# Interface mutations in a minibinder against a HigA family antidote protein

The starting design was a 75-residue minibinder that lay against its target, a HigA family addiction module antidote protein from Undibacterium, through β-strands and adjoining loops. All structures and effects on binding described here were predicted computationally, and none was measured.

Target sequence: MKNKPIERDPNRKPTHPGEILKENVLPELRISQAALAKKLNVSRYTISKILQAKASLNAEISVALEAHVGSTAEQWMRMQIAHDLWVARRSAKLY

Starting binder sequence: ELSSEEVLKIFPNVDDKMLESIKKLLERGPPVEVYEDKNGNLTVVFYDKEGNVLEKYYVDPQTGIALRVKVRSLQ

The predicted pose of the binder on its target:
């Protein structure tokens, strides 16, 4: 870690918060995807899509994450927005 | 081992409440572990004196945005 400095890569796609939920949160909390869906009051289909980065968090889900997982709803939404804007800008040509 | 200043540089884009929490953890002087996961995100782990995890933060190094998981609230 110290011998390999952390480099900021502006071309790296910002992390989708579903990746953090799938790779870090579920293992840390030792809960299933179904249990997370129940805690967040969303369908298993919805949670599955979020964890695969195929659907975005909304404000209601972000508030539930603040209550049951951690961080603020604002930080969850900021991570989602950074990802979504990066994707949208890469697809768009403004000039 | 990382200094408090070096740890704070990992969190360039966090709100004031999260920053204050990180500063309080650093004032305790606990061991801090930082590593890169398989997806290129950083995991920052703060431990107590007994080696138990107090807090974990997950940081996207591209944006500097961090998330915290409440480990102790599940007990």
């Amino acid at each position: 870690m110290k011998n390999k400095p952390i480099e900021r890569d502006p071309n790296r796609k910002p992390t989708h918060p579903g990746e953090i939920l799938k790779e870090n949160v579920l293992p840390e909390l030792r809960i299933s995807q179904a249990a997370l869906a129940k805690k967040l009051n969303v369908s298993r289909y919805t949670i599955s899509k979020i964890l695969q980065a195929k659907a975005s968090l909304n404000a209601e889900i972000s508030v539930a994450l603040e209550a049951h997982v951690g961080s603020t709803a604002e930080q969850w939404m900021r991570m989602q927005i950074a990802h979504d804007l990066w994707v949208a800008r890469r697809s768009a040509k403004l000039y | 081992e990382l200094s408090s200043e070096e740890v704070l540089k990992i969190f360039p884009n966090v709100d004031d409440k999260m920053l204050e929490s990180i500063k309080k953890l650093l004032e305790r002087g606990p061991p801090v572990e930082v590593y890169e996961d398989k997806n290129g995100n950083l995991t920052v782990v703060f431990y107590d004196k007994e080696g138990n995890v107090l807090e974990k933060y997950y940081v996207d190094p591209q944006t500097g945005i961090a998330l915290r998981v409440k480990v102790r609230s599940l007990q």

Binder Asn41 and Asp60 formed a polar network around target Arg12 and Thr15, while binder Tyr58, Ile65 and Leu67 covered a helical surface that included target Ile20, Trp76 and Met79. The binder's fourth strand and the following loop paired with the backbone of target Val69 and Ser71. Each variant was compared with its parent, the best design up to that point. Below, residues belong to the binder unless assigned to the target.

## The polar network and the hydrophobic centre

The first variant combined Lys38→Tyr, Asn41→Gln and Asp60→Ser, and its predicted affinity was far lower than that of the starting design. Tyr38 gave up the loop's salt bridge to target Glu23. In the second strand, the longer Gln41 still hydrogen-bonded to target Thr15 but no longer to target Arg12 or Glu19, and in the third, Ser60 lost the salt bridge to target Arg12. The combined loss of these polar interactions probably accounted for the decline.

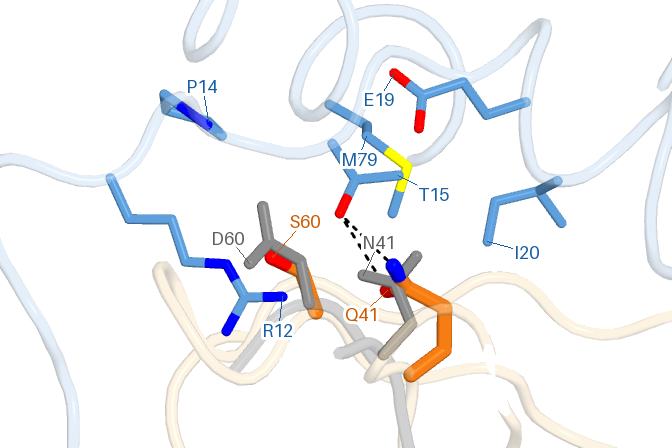
Asn41→Gln and Asp60→Ser near target Arg12, Thr15 and Glu19, with old side chains gray, new ones orange and target residues blue. The close-ups each come from a single predicted structure, whose polar contacts are dashed; the description keeps to bonds found in a majority of the models.

With Glu1→Ser, Tyr58→Phe, Ile65→Val and Leu67→Ile, predicted affinity increased, and this variant became the parent. Phe58, in the third strand, remained against target Ile20 and Asn24. In the fourth, Val65 and Ile67 kept their predecessors' partners, with Ile67 also reaching target Ser71, while Ser1 only grazed the target. Removing a hydroxyl beside a hydrophobic surface may have helped, as may the strand preference of β-branched isoleucine, but the contacts changed too little to say.

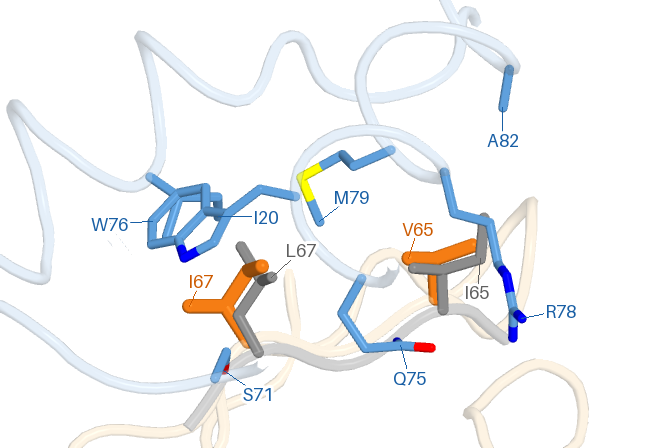
Leu67→Ile and Ile65→Val beside target Ile20, Trp76, Arg78 and Met79.

A variant carrying Ser1→Met, Lys9→Arg, Asp15→Phe and Thr63→Asn greatly underperformed in silico. In the parent, the loop residue Asp15 hydrogen-bonded to target Thr72 and, through its backbone, to target Gln75. Phe15, whose side chain cannot accept such a bond, rested on target Glu74 instead. Position 63 moved from target Pro14 to target Ala82, and neither Met1 nor Arg9 engaged the target, so the changes at 15 and 63 were the likelier causes.

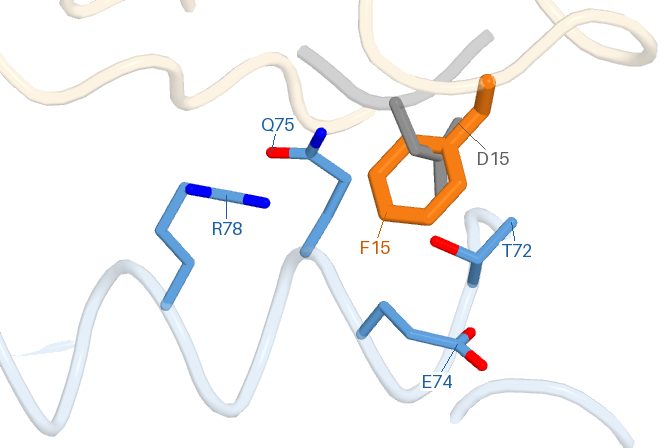
Asp15→Phe with target Thr72, Glu74 and Gln75.

## The rim around target Asn24, Glu28 and Leu29

Together, Lys56→Leu, Val71→Thr and Ser73→Leu gave a design that was superior by the score, and all were carried forward. Where Ser73 had made no lasting contact, Leu73 reached from the C-terminal loop to target Leu29 and Val69. Leu56, in the third strand, stayed against target Glu28 without the former salt bridge, and Thr71 lay clear of the target. Burying additional hydrophobic surface plausibly outweighed the lost charge pair.

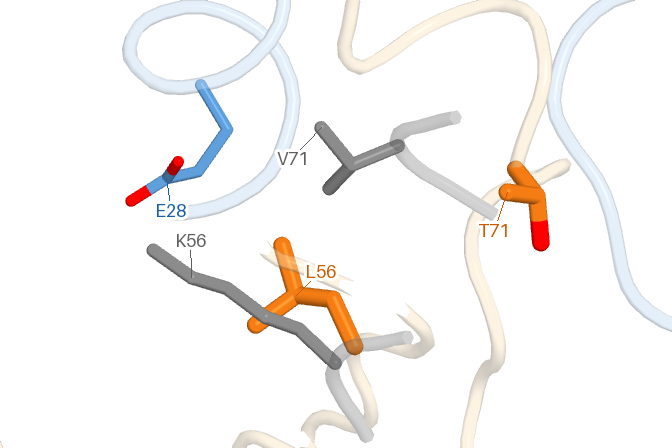
Lys56→Leu and Val71→Thr with target Glu28.

Introducing Lys24→Arg and Val53→Ile left predicted affinity essentially unchanged, and the parent was retained. Both mutations were conservative and peripheral: position 24, in the second helix, remained outside the interface, and Ile53 only brushed target Glu28 from its loop.

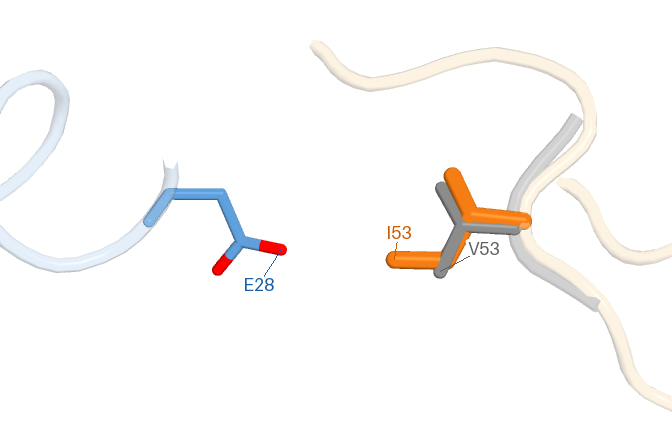
Val53→Ile near target Glu28.

The combination of Asp37→Ser, Leu42→Phe and Leu56→Ala was markedly inferior by the score. Ser37, in the first strand, lost the hydrogen bond to target Asn24, and Ala56 no longer reached target Glu28, whereas Phe42 met target Ile6 as leucine had. The shortened side chains probably left the rim less well covered, although the hydrogen bonds of Asp15 also disappeared.

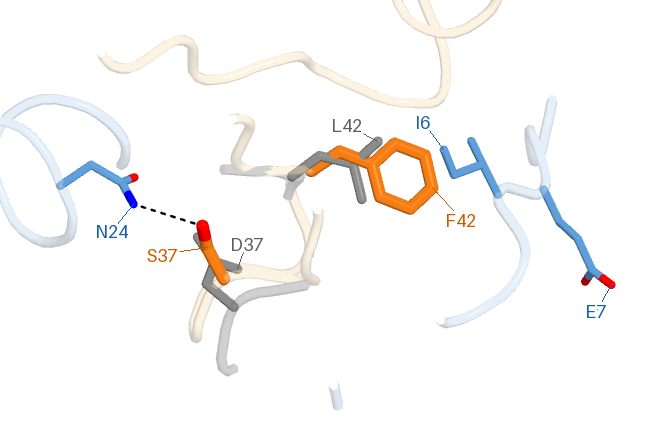
Leu42→Phe and Asp37→Ser with target Ile6, Glu7 and Asn24.

When Phe58→Tyr was paired with Pro61→Asp, predicted affinity decreased sharply. Tyr58 kept target Ile20 and Asn24 but lost target Val25. Asp61 replaced a loosely contacting proline and formed a salt bridge with target Arg8, yet links from the binder to target Lys2, Asn3 and Asn24 were lost elsewhere. The added hydroxyl or a more flexible loop may have cost more than the new bridge supplied.

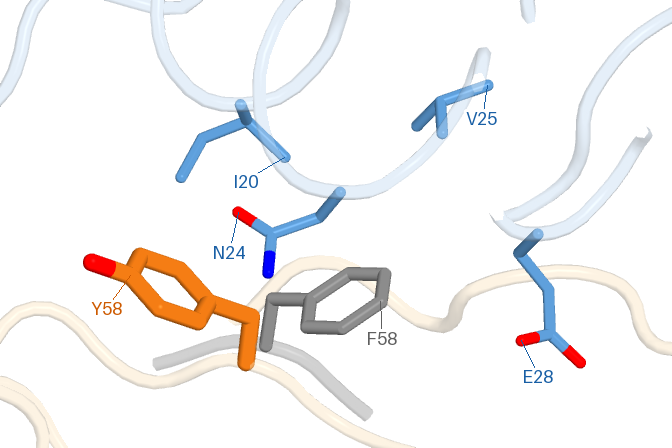
Phe58→Tyr with target Ile20, Asn24, Val25 and Glu28.

Paired instead with Arg28→Glu, Phe58→Tyr gave a lower predicted affinity than the parent's. Position 28, in the second helix, had no stable contact in either form, and tyrosine retained target Ile20, Asn24 and Val25. This was consistent with a penalty for placing a hydroxyl at a largely nonpolar site, though an indirect effect of the charge reversal could not be excluded.

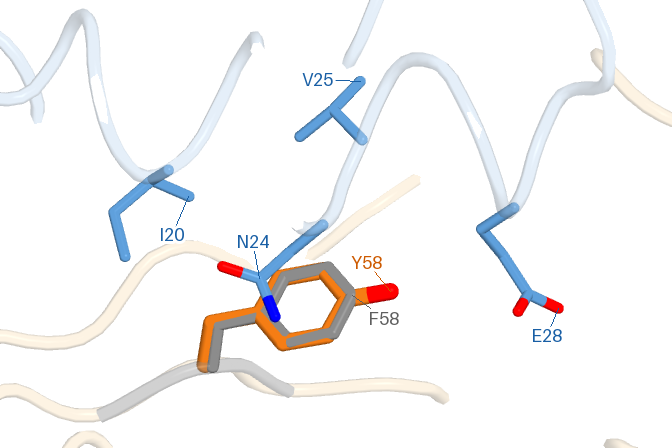
Target Ile20, Asn24, Val25 and Glu28 around the Phe58→Tyr mutation.

## The backbone pairing and the binder's periphery

The variant with Met18→Glu, Arg68→Lys and Arg72→Glu performed on a par with the parent in silico and was not adopted. Position 68 bonded to target Ser71 through its backbone, which lysine did just as arginine had. Glu18 gave up only glancing contacts with target Ser71 and Gln75, and position 72 stayed out of the interface.

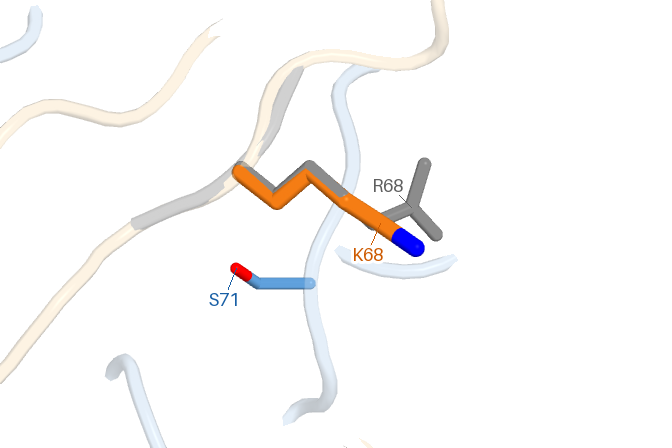
Arg68→Lys beside target Ser71.

After Asp15→Thr, Asp37→Glu, Arg68→Lys and Lys70→Leu, predicted affinity decreased. Backbone pairing at 68 and 70 survived, although Leu70 lost contact with target Ala67. Thr15 no longer hydrogen-bonded to target Thr72, nor Glu37 to target Asn24. These polar sites seemed to depend on the geometry of aspartate, since even glutamate, with the same charge, did not preserve the bond at 37.

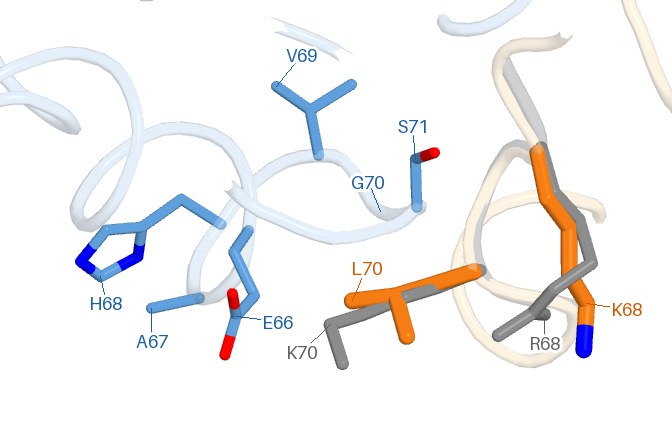
Lys70→Leu and Arg68→Lys along the target segment from Glu66 to Ser71.

The design bearing Ser21→Arg and Arg72→Glu outperformed the parent in silico and replaced it. Neither position 21, in the second helix, nor position 72, in the C-terminal loop, engaged the target before or after. Nearby, Lys70 exchanged its packing against target Ala67 for a hydrogen bond to that residue's backbone. The contacts did not clearly explain the gain, and Arg72→Glu had already appeared in a neutral variant.

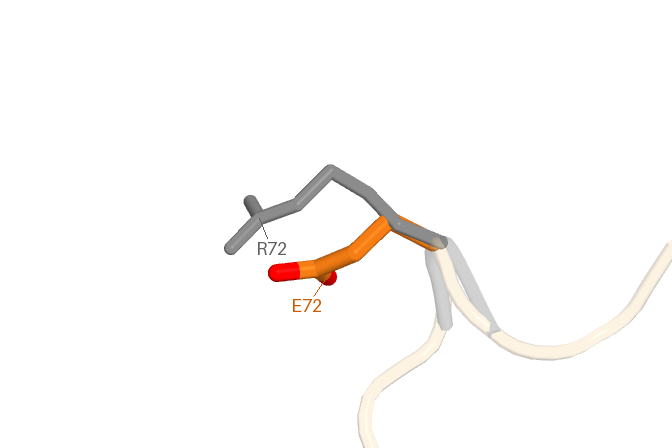
Arg72→Glu, with no target residue close enough to be drawn.

## The helical surface and its hydrophobic edge

Pro61→Glu with Val65→Tyr proved inferior by the score. Glu61 gained a backbone hydrogen bond to target Arg8 and lay against target Arg12, while Tyr65 kept valine's partners, target Arg78 and Met79. However, Asn13 and Asp15 lost hydrogen bonds to the same region of the target, suggesting that the bulkier ring may have displaced their loop.

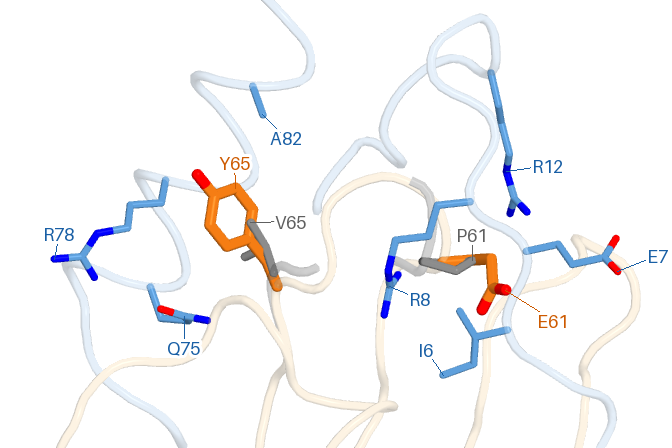
Pro61→Glu and Val65→Tyr with target Arg8, Arg12, Gln75 and Arg78.

The mutations Phe58→Tyr, Ile67→Leu and Leu73→Ser each restored a starting residue, and predicted affinity was much lower. Tyr58 and Leu67 retained the parent's partners, but Ser73 left target Leu29 and Val69 and merely skimmed target His68. Uncovering that hydrophobic patch was the most visible change, although its cost could not be separated from that of the other reversions.

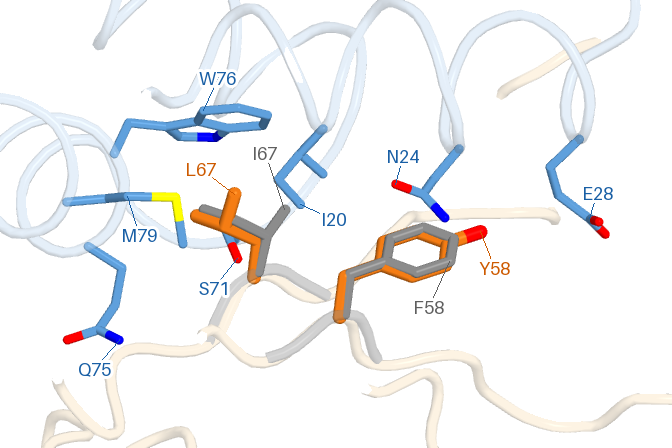
Ile67→Leu and Phe58→Tyr with target Ile20, Asn24, Trp76 and Met79.

A related set of reversions, Leu56→Lys, Phe58→Tyr and Leu73→Ser, underperformed in silico. Ser73 again vacated the patch, and Lys56 made only slight contact with target Glu28, without recovering its salt bridge. Tyr58 lost target Val25 but hydrogen-bonded to target Glu28. A partner for the hydroxyl might explain why the decline was smaller than in the preceding variant.

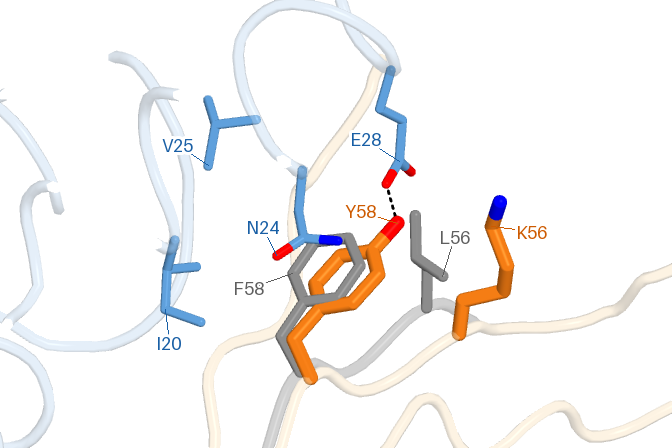
Phe58→Tyr and Leu56→Lys near target Ile20, Asn24, Val25 and Glu28.

For Gln62→Glu, Ala66→Gly and Arg68→Lys, predicted affinity was lower. From its loop, Gln62 had hydrogen-bonded to the backbone of target Pro10 and Arg12. Glutamate, which lacks the amide donor, kept only packing contacts. The backbone bonds at 66 and 68 persisted, but glycine may have loosened the fourth strand, where Ile67 lost contact with target Ile20.

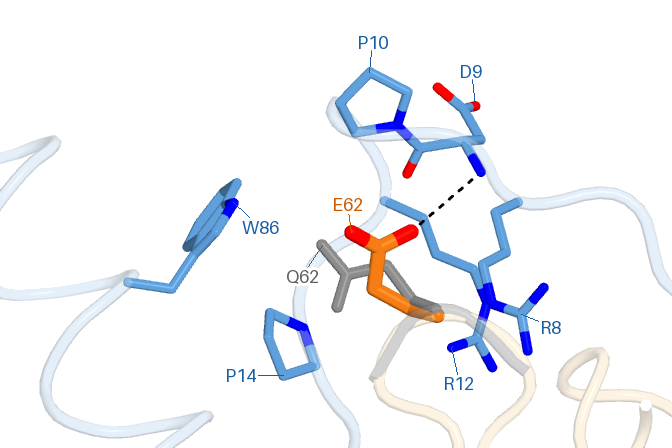
Gln62→Glu with target Pro10, Arg12 and Pro14.

Combining Phe58→Tyr with Leu73→Gln produced a design far inferior by the score. The ring at 58 kept its partners, whereas Gln73, like serine before it, left target Leu29 and Val69. Because glutamine is close to leucine in size, the patch appeared to call for nonpolar character as well as reach, though the tyrosine probably shared in the penalty.

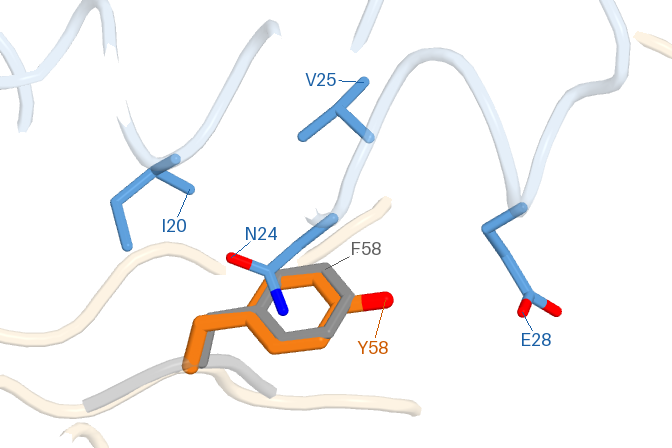
Phe58→Tyr beside target Ile20, Asn24, Val25 and Glu28.

## The target's N-terminal loop

On introduction of Gly40→Trp and Asn41→Asp in the second strand, predicted affinity decreased. Trp40, despite its bulk, only grazed target Arg12. Asp41 formed a salt bridge with that arginine and kept its bond to target Thr15, but lost the one to target Glu19. A neutral amide probably suited this position between opposite charges better than a carboxylate, and replacing glycine may also have strained the backbone.

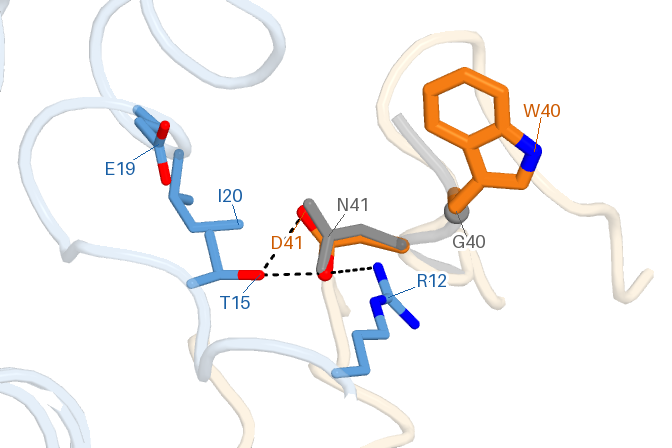
Asn41→Asp and Gly40→Trp with target Arg12, Thr15, Glu19 and Ile20.

The pair Asp15→Tyr and Gln62→Glu underperformed in silico by a wide margin. Tyr15 lay against target Thr72 and Gln75 without aspartate's hydrogen bonds, and Glu62 again failed to bond to the backbone of target Pro10 and Arg12. At these loop sites, proximity alone did not appear to make up for lost hydrogen bonding.

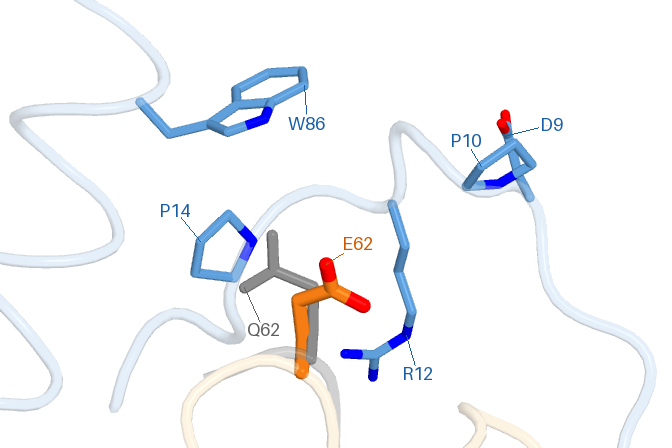
Gln62→Glu near target Asp9, Pro10, Arg12 and Pro14.

With Glu36→Pro, Asp60→Glu and Leu74→Tyr, predicted affinity was far lower. Glu60 preserved the salt bridge to target Arg12 and the bonds to target Thr15, Pro36 brushed target Met1, and Tyr74 gave up only marginal contacts, so the mutated sites explained little. Proline in the first strand or the longer acid at 60 may have shifted the binder, since Asn13, Asp15 and Asn39 all lost interactions.

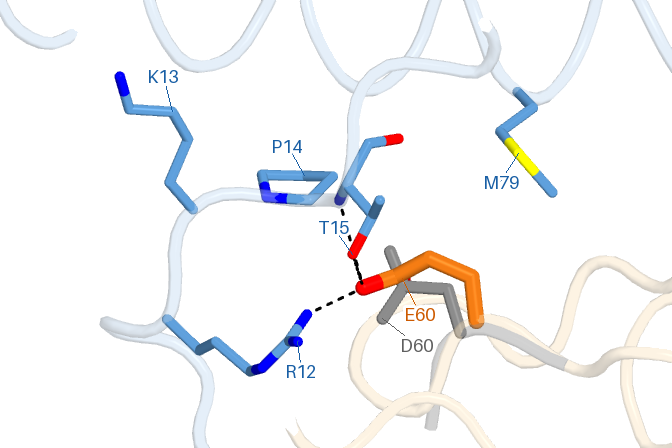
Asp60→Glu with target Arg12, Pro14 and Thr15.

## The interface as a whole

The best design carried Glu1→Ser, Ser21→Arg, Lys56→Leu, Tyr58→Phe, Ile65→Val, Leu67→Ile, Val71→Thr, Arg72→Glu and Ser73→Leu. Its predicted affinity was far higher than that of the starting design, and its interface was modelled with confidence.

Final binder sequence: SLSSEEVLKIFPNVDDKMLERIKKLLERGPPVEVYEDKNGNLTVVFYDKEGNVLELYFVDPQTGVAIRVKTELLQ

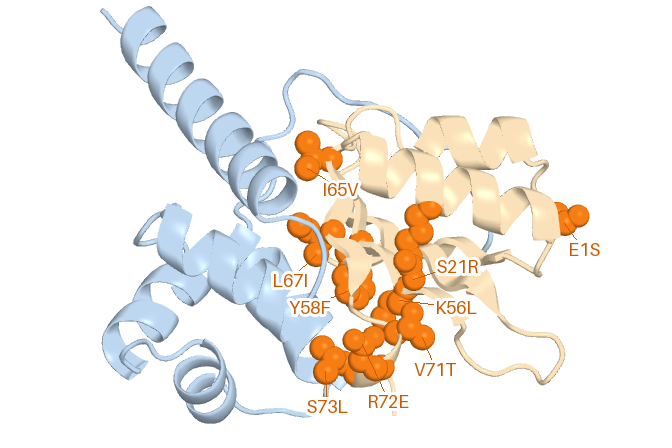
The final complex, with the target pale blue, the binder pale orange and side chains that differ from the start as orange spheres.

Because mutations were always made in groups, preferences at single positions remained inferences. The predictions favored nonpolar side chains across the target's helices: phenylalanine at 58 against target Ile20 and Val25, valine at 65 and isoleucine at 67 around target Met79, leucine at 56 beside target Glu28, and leucine at 73 on target Leu29 and Val69. Around these, they favored closely fitted polar residues, with Asn41, Asp60 and Gln62 about target Arg12, Asp15 at target Thr72, Asp37 at target Asn24 and Lys38 at target Glu23. Backbone bonds from 66, 68 and 70 completed the interface, and position 68 appeared to accept either arginine or lysine.

The predictions disfavored designs with tyrosine at 58, a polar residue at 73, alanine at 56, an aromatic ring at 15 or 65, an acid at 41, 61 or 62, or a new glycine or proline within a strand. Overall, they favored extending hydrophobic coverage while preserving the existing hydrogen bonds, and a new salt bridge was not enough to improve a variant that disturbed them.